# Minibinder variants against a ribonuclease HI family protein

The site on this ribonuclease HI family protein from a Chloroflexota bacterium poses a mixed chemical problem. An exposed strand offers backbone hydrogen bonds, while the neighboring helices intermingle nonpolar side chains with acids and bases. A binder has to cover that surface without leaving polar groups cut off from both water and a partner.

Target sequence: MRGVPRHRHLVGHADPAQGRRARAVRELRPHPRRQLTKFLRLRTDGASRGNPGPAAAGIVIEDEEGMKLKAMHRWLGVMTNNEAEYHALIDGLKAVESWKPDTLEVCLDSKLIVEQVNGGYRVKEERLKTLNARAKELLASFPDVKVKHVAREQNKRADYLANQALDEHGKG

Starting minibinder, 79 residues: DEARERARRDAARLLAVLGLPNKEPIEFIAAHPAPPSYSRRRDPHTGREVLSVRMGNFTVWPEQELTEEELARVREIVA

Structure prediction before any mutation:
Amino acid sequence: MRGVPRHRHLVGHADPAQGRRARAVRELRPHPRRQLTKFLRLRTDGASRGNPGPAAAGIVIEDEEGMKLKAMHRWLGVMTNNEAEYHALIDGLKAVESWKPDTLEVCLDSKLIVEQVNGGYRVKEERLKTLNARAKELLASFPDVKVKHVAREQNKRADYLANQALDEHGKG
Amino acid sequence: DEARERARRDAARLLAVLGLPNKEPIEFIAAHPAPPSYSRRRDPHTGREVLSVRMGNFTVWPEQELTEEELARVREIVA
């Protein structure tokens, strides 16, 4: 297989190596999954219609070249804009956690949330303290993570998805 | 209850077809159980017709086209 004996030496990669005649060889997954675990970019946006109001999260996961790998949205119920932004961040971090990227870049268009998770601003509101603590706990689980502010124009897909969730919830 | 267990089972099957590596969304989905569905709609940003798979209050957009086998499996699970 790649070729080698395999590491049998080895242990494992299992590769398959088996050589194995394998019936089954190689099937494995010629997936780019291994490359995906080197670097991921997570973009999130929380939207609300009113502050507080109906709210939703939009989440986009990209590879290093900007290829969109998965996207998600979720209706969140009624909450403030800042609460929605935190929930979108938390949802996104949970979605990428088991991919175990070596490097994770997180992009938000809320400077407040970015500064609060990076330690630049104190979190004064009680409702946000719990969310901030949860986000920081999740961020700490990644070996190399950076959270940065991006312009709204660089976060359009996440914004679109959050608004789709709001539109779809009203239709049932 | 039974609705939550059905929602978990359906979500696990759909997430596997959709290539998501973790199972954390299953608990979001089970908290508000509903029959899953899928739809195609026009993305107003790109103008393209896109697929989405809805599992309760959580929706996944695969971003890449599903194979015919994957789509058939989504239809089977949703049916």
């Amino acid at each position: 297989m790649r070729g080698v004996p395999r590491h049998r030496h080895l242990v494992g990669h299992a590769d398959p190596a088996q050589g194995r005649r394998a019936r089954a060889v190689r099937e494995l997954r010629p997936h780019p999954r291994r490359q995906l675990t080197k670097f991921l970019r997570l973009r999130t946006d929380g939207a609300s219609r009113g502050n507080p109001g109906p709210a939703a999260a939009g989440i986009v996961i990209e590879d290093e070249e900007g290829m969109k790998l998965k996207a998600m949205h979720r209706w969140l119920g009624v909450m403030t804009n800042n609460e929605a932004e935190y929930h979108a961040l938390i949802d996104g971090l949970k979605a990428v956690e088991s991919w175990k990227p070596d490097t994770l870049e997180v992009c938000l268009d809320s400077k407040l949330i970015v500064e609060q998770v990076n330690g630049g601003y104190r979190v004064k509101e009680e409702r946000l303290k719990t969310l901030n603590a949860r986000a920081k706990e999740l961020l700490a689980s990644f070996p190399d993570v950076k959270v940065k502010h991006v312009a709204r124009e660089q976060n359009k897909r996440a914004d679109y998805l959050a608004n789709q969730a709001l539109d779809e919830h009203g239709k049932g | 209850d039974e609705a939550r267990e059905r929602a978990r089972r359906d979500a696990a099957r759909l997430l596997a077809v959709l290539g998501l590596p973790n199972k954390e969304p299953i608990e979001f989905i089970a908290a508000h159980p509903a029959p899953p569905s899928y739809s195609r709609r026009r993305d107003p940003h790109t103008g393209r017709e896109v697929l989405s798979v809805r599992m309760g209050n959580f929706t996944v957009w695969p971003e890449q086209e599903l194979t015919e086998e994957e789509l058939a499996r989504v239809r089977e699970i949703v049916a």

All structures and outcomes here reflect a computed view of the interface, and none comes from a lab measurement.

In the starting model, the binder's third strand pairs with the target strand running from Ala71 to Trp75. The binder's second helix and the loop before it face the target helix around Lys94, while its first strand and the following loop reach the target helix around Tyr160.

## Candidate 1: Asn57Gly

In this binder, Asn57Gly is predicted to reduce binding sharply. Binder Asn57 sits in the loop entering the third strand and makes a backbone hydrogen bond with target Trp75. With glycine there, the binder can no longer be placed reliably on the target. Glycine has the atoms to make the same bond, so a plausible cause is its flexibility, which could loosen the start of the paired strand.

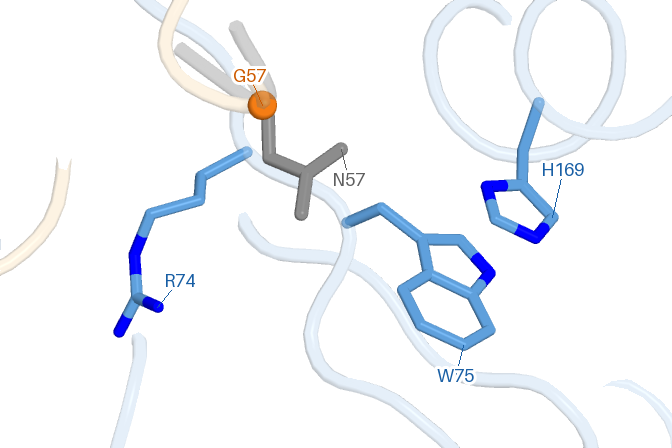
Asn57Gly, with the old side chain in gray, the new residue in orange, and target Arg74, Trp75 and His169 in blue. Only one of the repeated predictions is pictured each time, with dashes for its possible hydrogen bonds; the text counts only contacts that most of the models share.

## Candidate 2: Glu24Gln

The Glu24Gln variant shows no predicted gain or loss. In the binder's second helix, Glu24 rests against target Lys94 and lies near the like charge of target Glu97. Glutamine keeps the packing and removes that charge, while binder Leu20 and Asn57 pick up packing against target Met72 and Trp75, respectively. The repulsion apparently costs little, and the starting design stays in place.

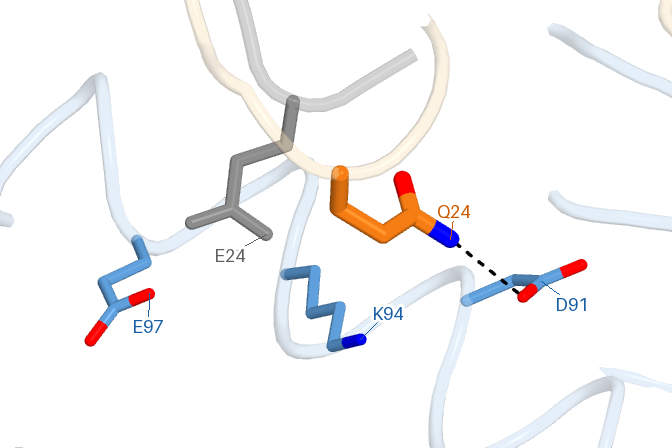
Glu24Gln beside target Asp91, Lys94 and Glu97.

## Candidate 3: Leu18Ser

Versus the best design so far, the Leu18Ser variant is predicted to be the weaker binder. Leu18, in the binder's first helix, hydrogen bonds to target Lys70 through its backbone. The serine variant has no dependable binding pose. Since serine retains the backbone groups, the leucine side chain may matter indirectly, by supporting the helix that presents them.

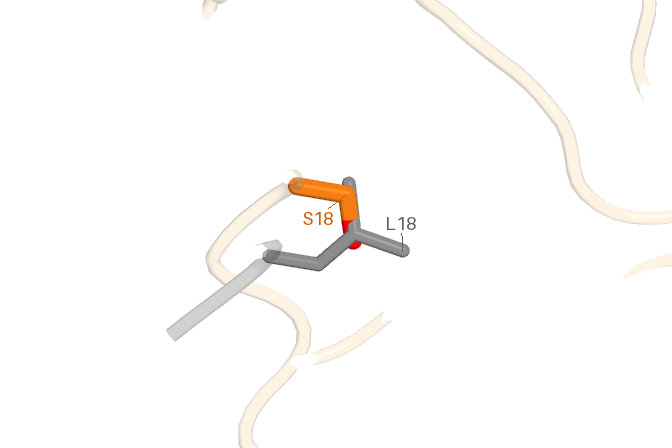
Leu18Ser laid onto the earlier design's pose, with no target residue near enough to draw.

## Candidate 4: Phe28Asp

Here Phe28Asp boosts predicted binding, and the variant becomes the best design so far. Phe28, in the binder's second helix, lies against target Arg74 and Lys94. Aspartate instead forms a salt bridge with that arginine, suggesting that an acid suits this basic patch better than an aromatic ring.

The pose also shifts. Binder Leu20 reaches target Met72, binder Asn57 adds packing and a hydrogen bond to target Trp75, and binder Trp61 loses its hydrogen bond to target His73. The salt bridge may therefore be only part of the benefit.

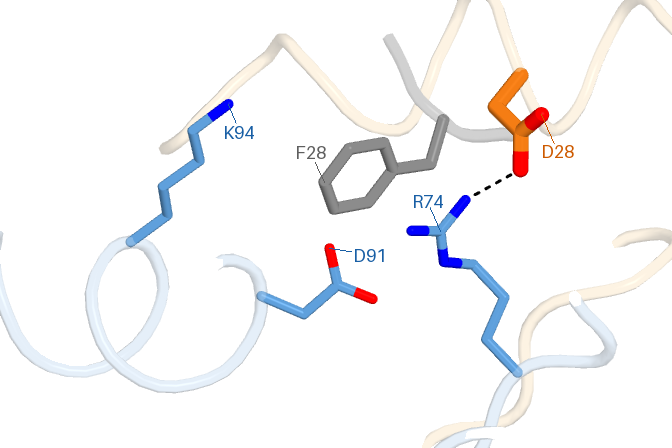
Phe28Asp among target Arg74, Asp91 and Lys94.

## Candidate 5: Asp43Leu

The Asp43Leu variant comes out level in predicted binding and is not kept. Asp43, on the binder's first strand, forms a salt bridge with target Arg157. Leucine trades it for packing against target Arg157 and Tyr160, and binder Asn57 loses its added hydrogen bond. Nonpolar contact seems to roughly repay the lost polar interactions.

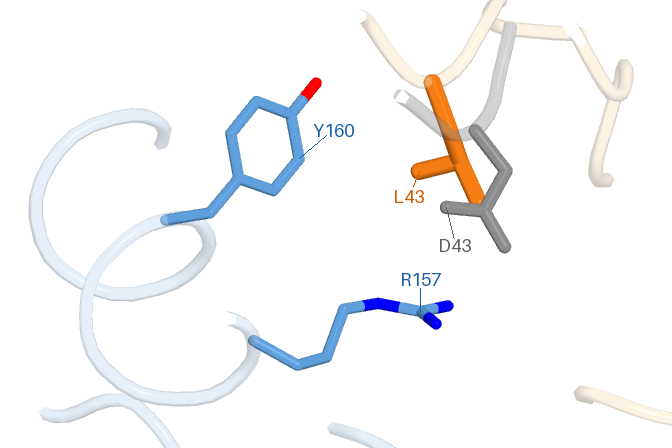
Asp43Leu next to target Arg157 and Tyr160.

## Candidate 6: Pro25Leu

Against the best design so far, the Pro25Leu variant is expected to be a much stronger binder, and it is carried forward. Pro25, in the binder's second helix, makes no consistent target contact. Leucine reaches target Lys94 and Ala95, where the lysine's hydrocarbon stem and the alanine's methyl group offer a nonpolar surface.

The preceding binder loop gains contacts too: Leu20 meets target Trp99, the Pro21 backbone hydrogen bonds to target Ser98, and Asn22 hydrogen bonds to target Glu97. Binder Asp28 loses its bridge to target Arg74, and binder Val60 leaves target Lys70. Better seating of the helix and loop probably outweighs those losses.

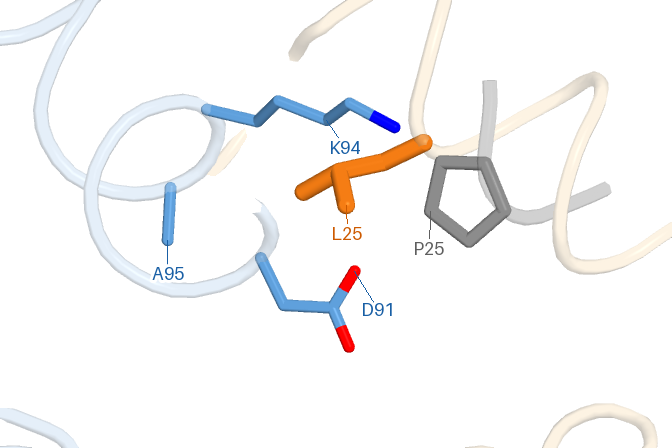
Pro25Leu facing target Asp91, Lys94 and Ala95.

## Candidate 7: Arg41Pro

In this binder, Arg41Pro does not appreciably alter computed binding, so arginine stays. Arg41, on the binder's first strand, now only grazes target Gln164 and Glu168, and proline makes no lasting contact. Target Met72 exchanges binder Leu20 for binder Trp61, and binder Asp43 loses its salt bridge. Proline often disrupts strands, but it appears tolerated here.

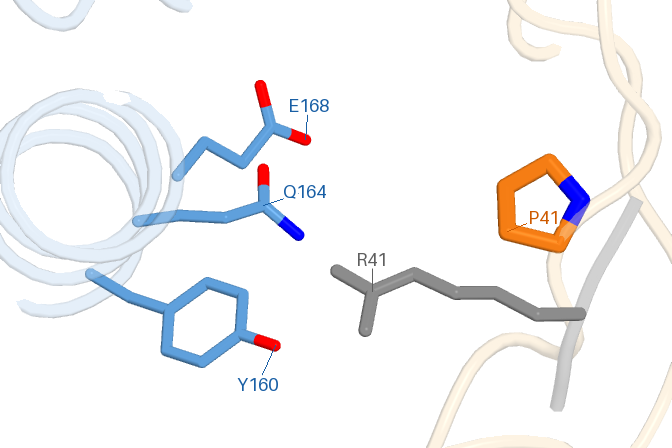
Arg41Pro with target Tyr160, Gln164 and Glu168.

## Candidate 8: Asn22Leu

The Asn22Leu variant is one to drop, as it is predicted to bind worse. Binder Asn22, in the loop before the second helix, touches target Lys94 and hydrogen bonds to its backbone and to target Glu97. Leucine cannot make those side-chain bonds and settles against target Ala95 and Ser98.

Nearby, binder Gly19 loses its backbone bond to target Trp99, and binder Leu20 comes off target Met72 and Ala95. The amide likely helps position the whole loop.

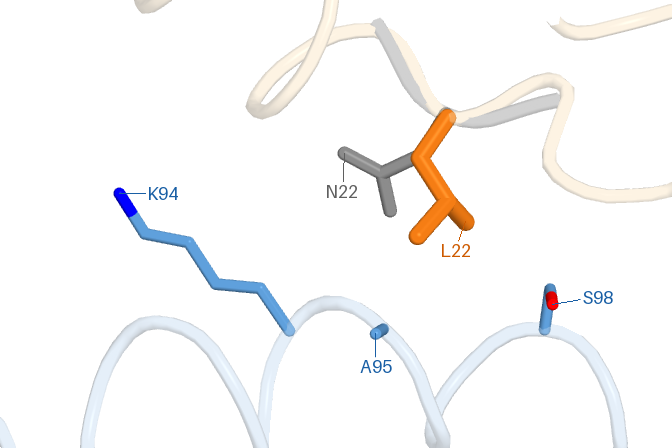
Asn22Leu near target Lys94, Ala95 and Ser98, with the old binder laid onto the new pose.

## Candidate 9: Leu18Gly

Compared with the best design so far, the Leu18Gly variant is modelled as a far weaker binder. The backbone bond from the binder's first helix at Leu18 to target Lys70 gives way to glancing contact with target Leu69 and Lys70.

The pose moves, bringing new contacts from binder Leu15, Leu20 and His45 to target Lys70, Ser98 and Arg157, respectively. However, binder Gly19 and Leu20 lose the same contacts as with Asn22Leu. Serine and glycine are both smaller and poorer helix formers than leucine, so either property could explain the results at this position.

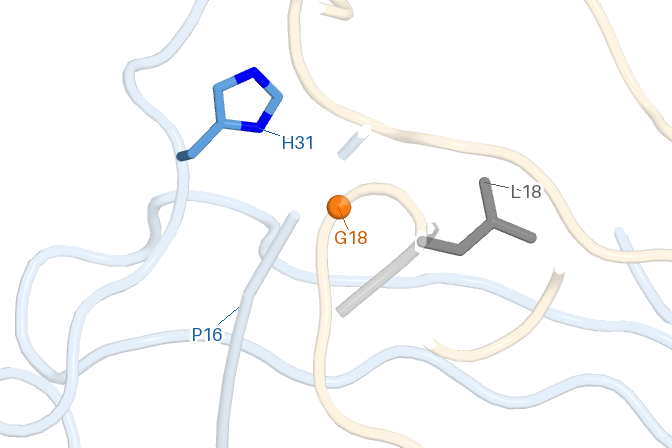
Leu18Gly with target Pro16 and His31, the old binder superimposed on the new pose.

## Candidate 10: Trp61Ile

In this design, Trp61Ile improves predicted binding and joins the edits carried forward. Trp61, on the binder's third strand, pairs with the backbone of target Ala71 and contacts target Ala71, His73 and Leu161. Isoleucine keeps only the pairing and packing with the alanine.

The contacts do not explain the gain. One possibility is that isoleucine, being beta-branched, favors the extended backbone needed for strand pairing.

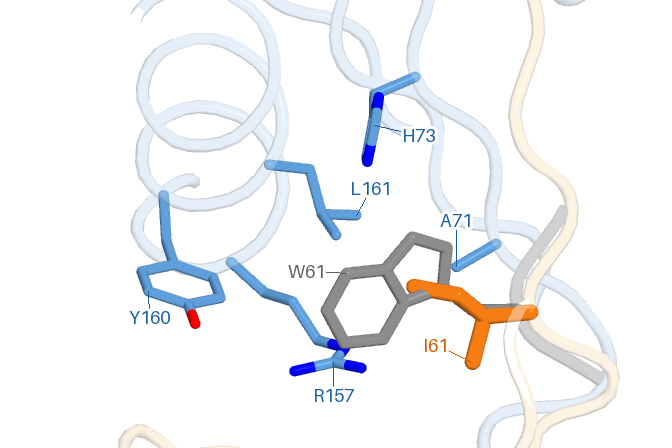
Trp61Ile with target Ala71, His73, Arg157, Tyr160 and Leu161.

## Candidate 11: Phe58Tyr

The Phe58Tyr variant neither gains nor loses predicted affinity, so phenylalanine remains. On the binder's third strand, either ring lies against target Met72, Arg74 and Asp91. Tyrosine adds hydrogen bonds to the latter two, but these may only repay the cost of taking its hydroxyl out of water.

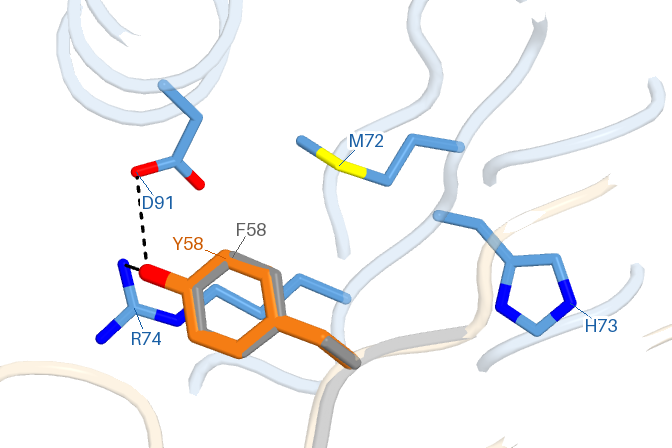
Phe58Tyr beside target Met72, His73, Arg74 and Asp91.

## Candidate 12: Glu70Asp

Versus the best design so far, the Glu70Asp variant is expected to bind about equally well and is set aside. Neither acid at this position in the binder's third helix holds a target contact, so shortening the side chain has little to disturb.

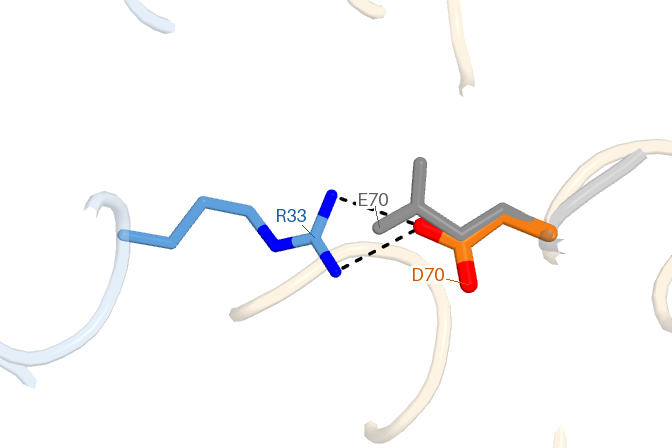
Glu70Asp and target Arg33, with the old binder laid onto the new pose.

## Candidate 13: Pro21His

Pro21His leaves modelled binding essentially unchanged and is not adopted. In the binder loop, Pro21 rests on target Ser98 and hydrogen bonds to it through the backbone, whereas histidine only brushes it. That contact appears less important than those of neighboring binder Asn22.

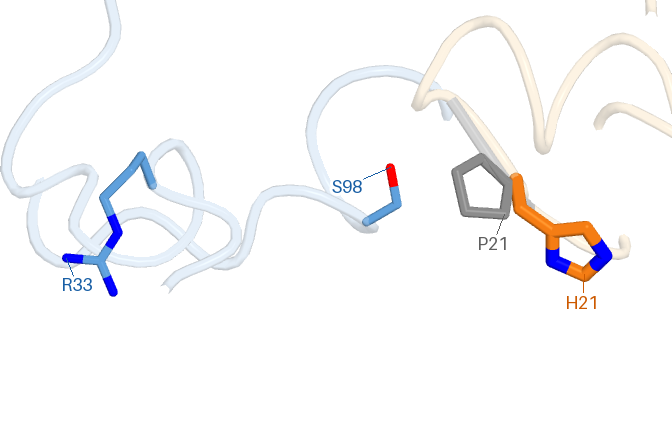
Pro21His with target Arg33 and Ser98.

## Candidate 14: Thr67Leu

The Thr67Leu variant is a tie in predicted binding, and threonine stays. Neither residue engages the target consistently from the loop before the binder's third helix, so the extra nonpolar surface presumably goes unused.

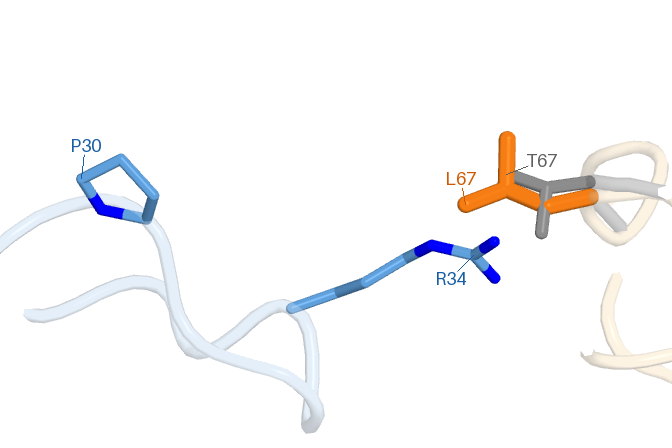
Thr67Leu with target Pro30 and Arg34.

## Candidate 15: Glu69Tyr

The Glu69Tyr variant is predicted to match the best design so far and does not replace it. Glu69, in the binder's third helix, has no regular target partner. With tyrosine, the pose shifts and the ring meets target Arg29 and Pro30. This contact outside the main site brings no evident net benefit.

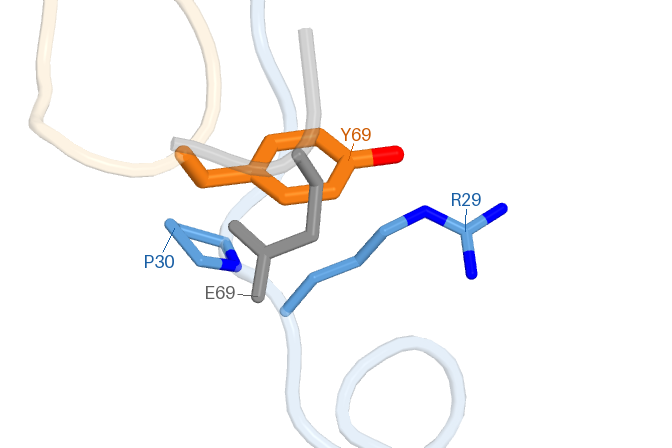
Glu69Tyr next to target Arg29 and Pro30.

## Candidate 16: His45Trp

In this binder, His45Trp makes no clear difference to predicted binding and is left out. His45, in the loop after the binder's first strand, touches target Tyr160. Tryptophan extends that contact to target Lys156 and Arg157, but the patch may be too exposed to reward a larger ring.

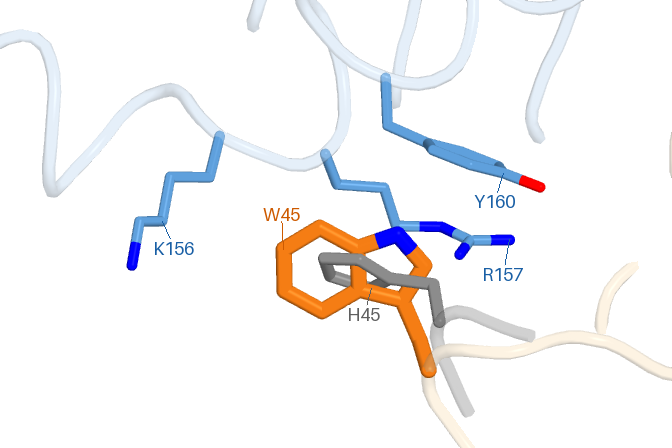
His45Trp alongside target Lys156, Arg157 and Tyr160.

## Candidate 17: Glu63Ile

The Glu63Ile variant brings no computed gain or loss, so glutamate is retained. Just past the binder's third strand, Glu63 lies along target Lys68 through Ala71 and forms a salt bridge with target Arg157. Isoleucine gives up the bridge and the contact with target Leu69 but keeps the rest, suggesting that this charge pair is dispensable.

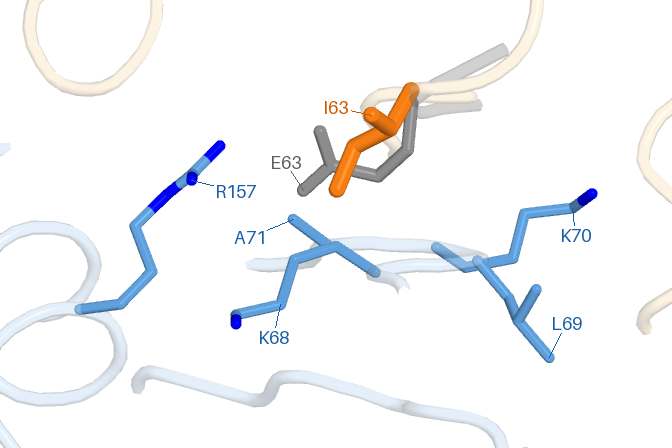
Glu63Ile with target Lys68, Leu69, Lys70, Ala71 and Arg157.

## Pro25Leu + Phe28Asp + Trp61Ile

The best design overall carries Pro25Leu + Phe28Asp + Trp61Ile. It is predicted to bind far better than the starting design, and its interface is modelled with confidence.

Final sequence: DEARERARRDAARLLAVLGLPNKELIEDIAAHPAPPSYSRRRDPHTGREVLSVRMGNFTVIPEQELTEEELARVREIVA

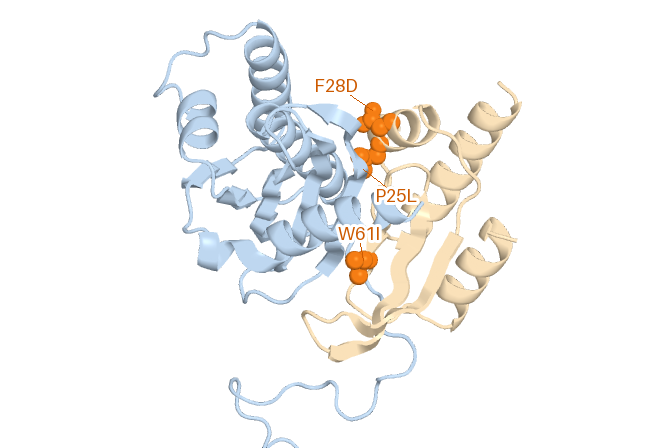
The final complex, with the target pale blue, the binder pale orange, and the Pro25Leu + Phe28Asp + Trp61Ile side chains as orange spheres.

## What this target wants from a binder

The predictions favor a paired strand, with the backbones of binder Asn57, Thr59 and Ile61 bonded to target Trp75, His73 and Ala71. Isoleucine is preferred over tryptophan at binder position 61, while either phenylalanine or tyrosine serves at 58.

Against the target helix, they favor leucine at binder position 25 to cover target Lys94 and Ala95, alongside binder Leu20 and a hydrogen-bonding asparagine at 22. Aspartate is preferred over phenylalanine at binder position 28, although its partner varies: in the final model it pairs with target Lys94, despite nearby target Asp91.

The edits to avoid are glycine at binder position 57, serine or glycine in place of binder Leu18, and leucine at binder position 22. Extra packing near target Tyr160 and the edits tried in and just before the binder's third helix offer no predicted advantage.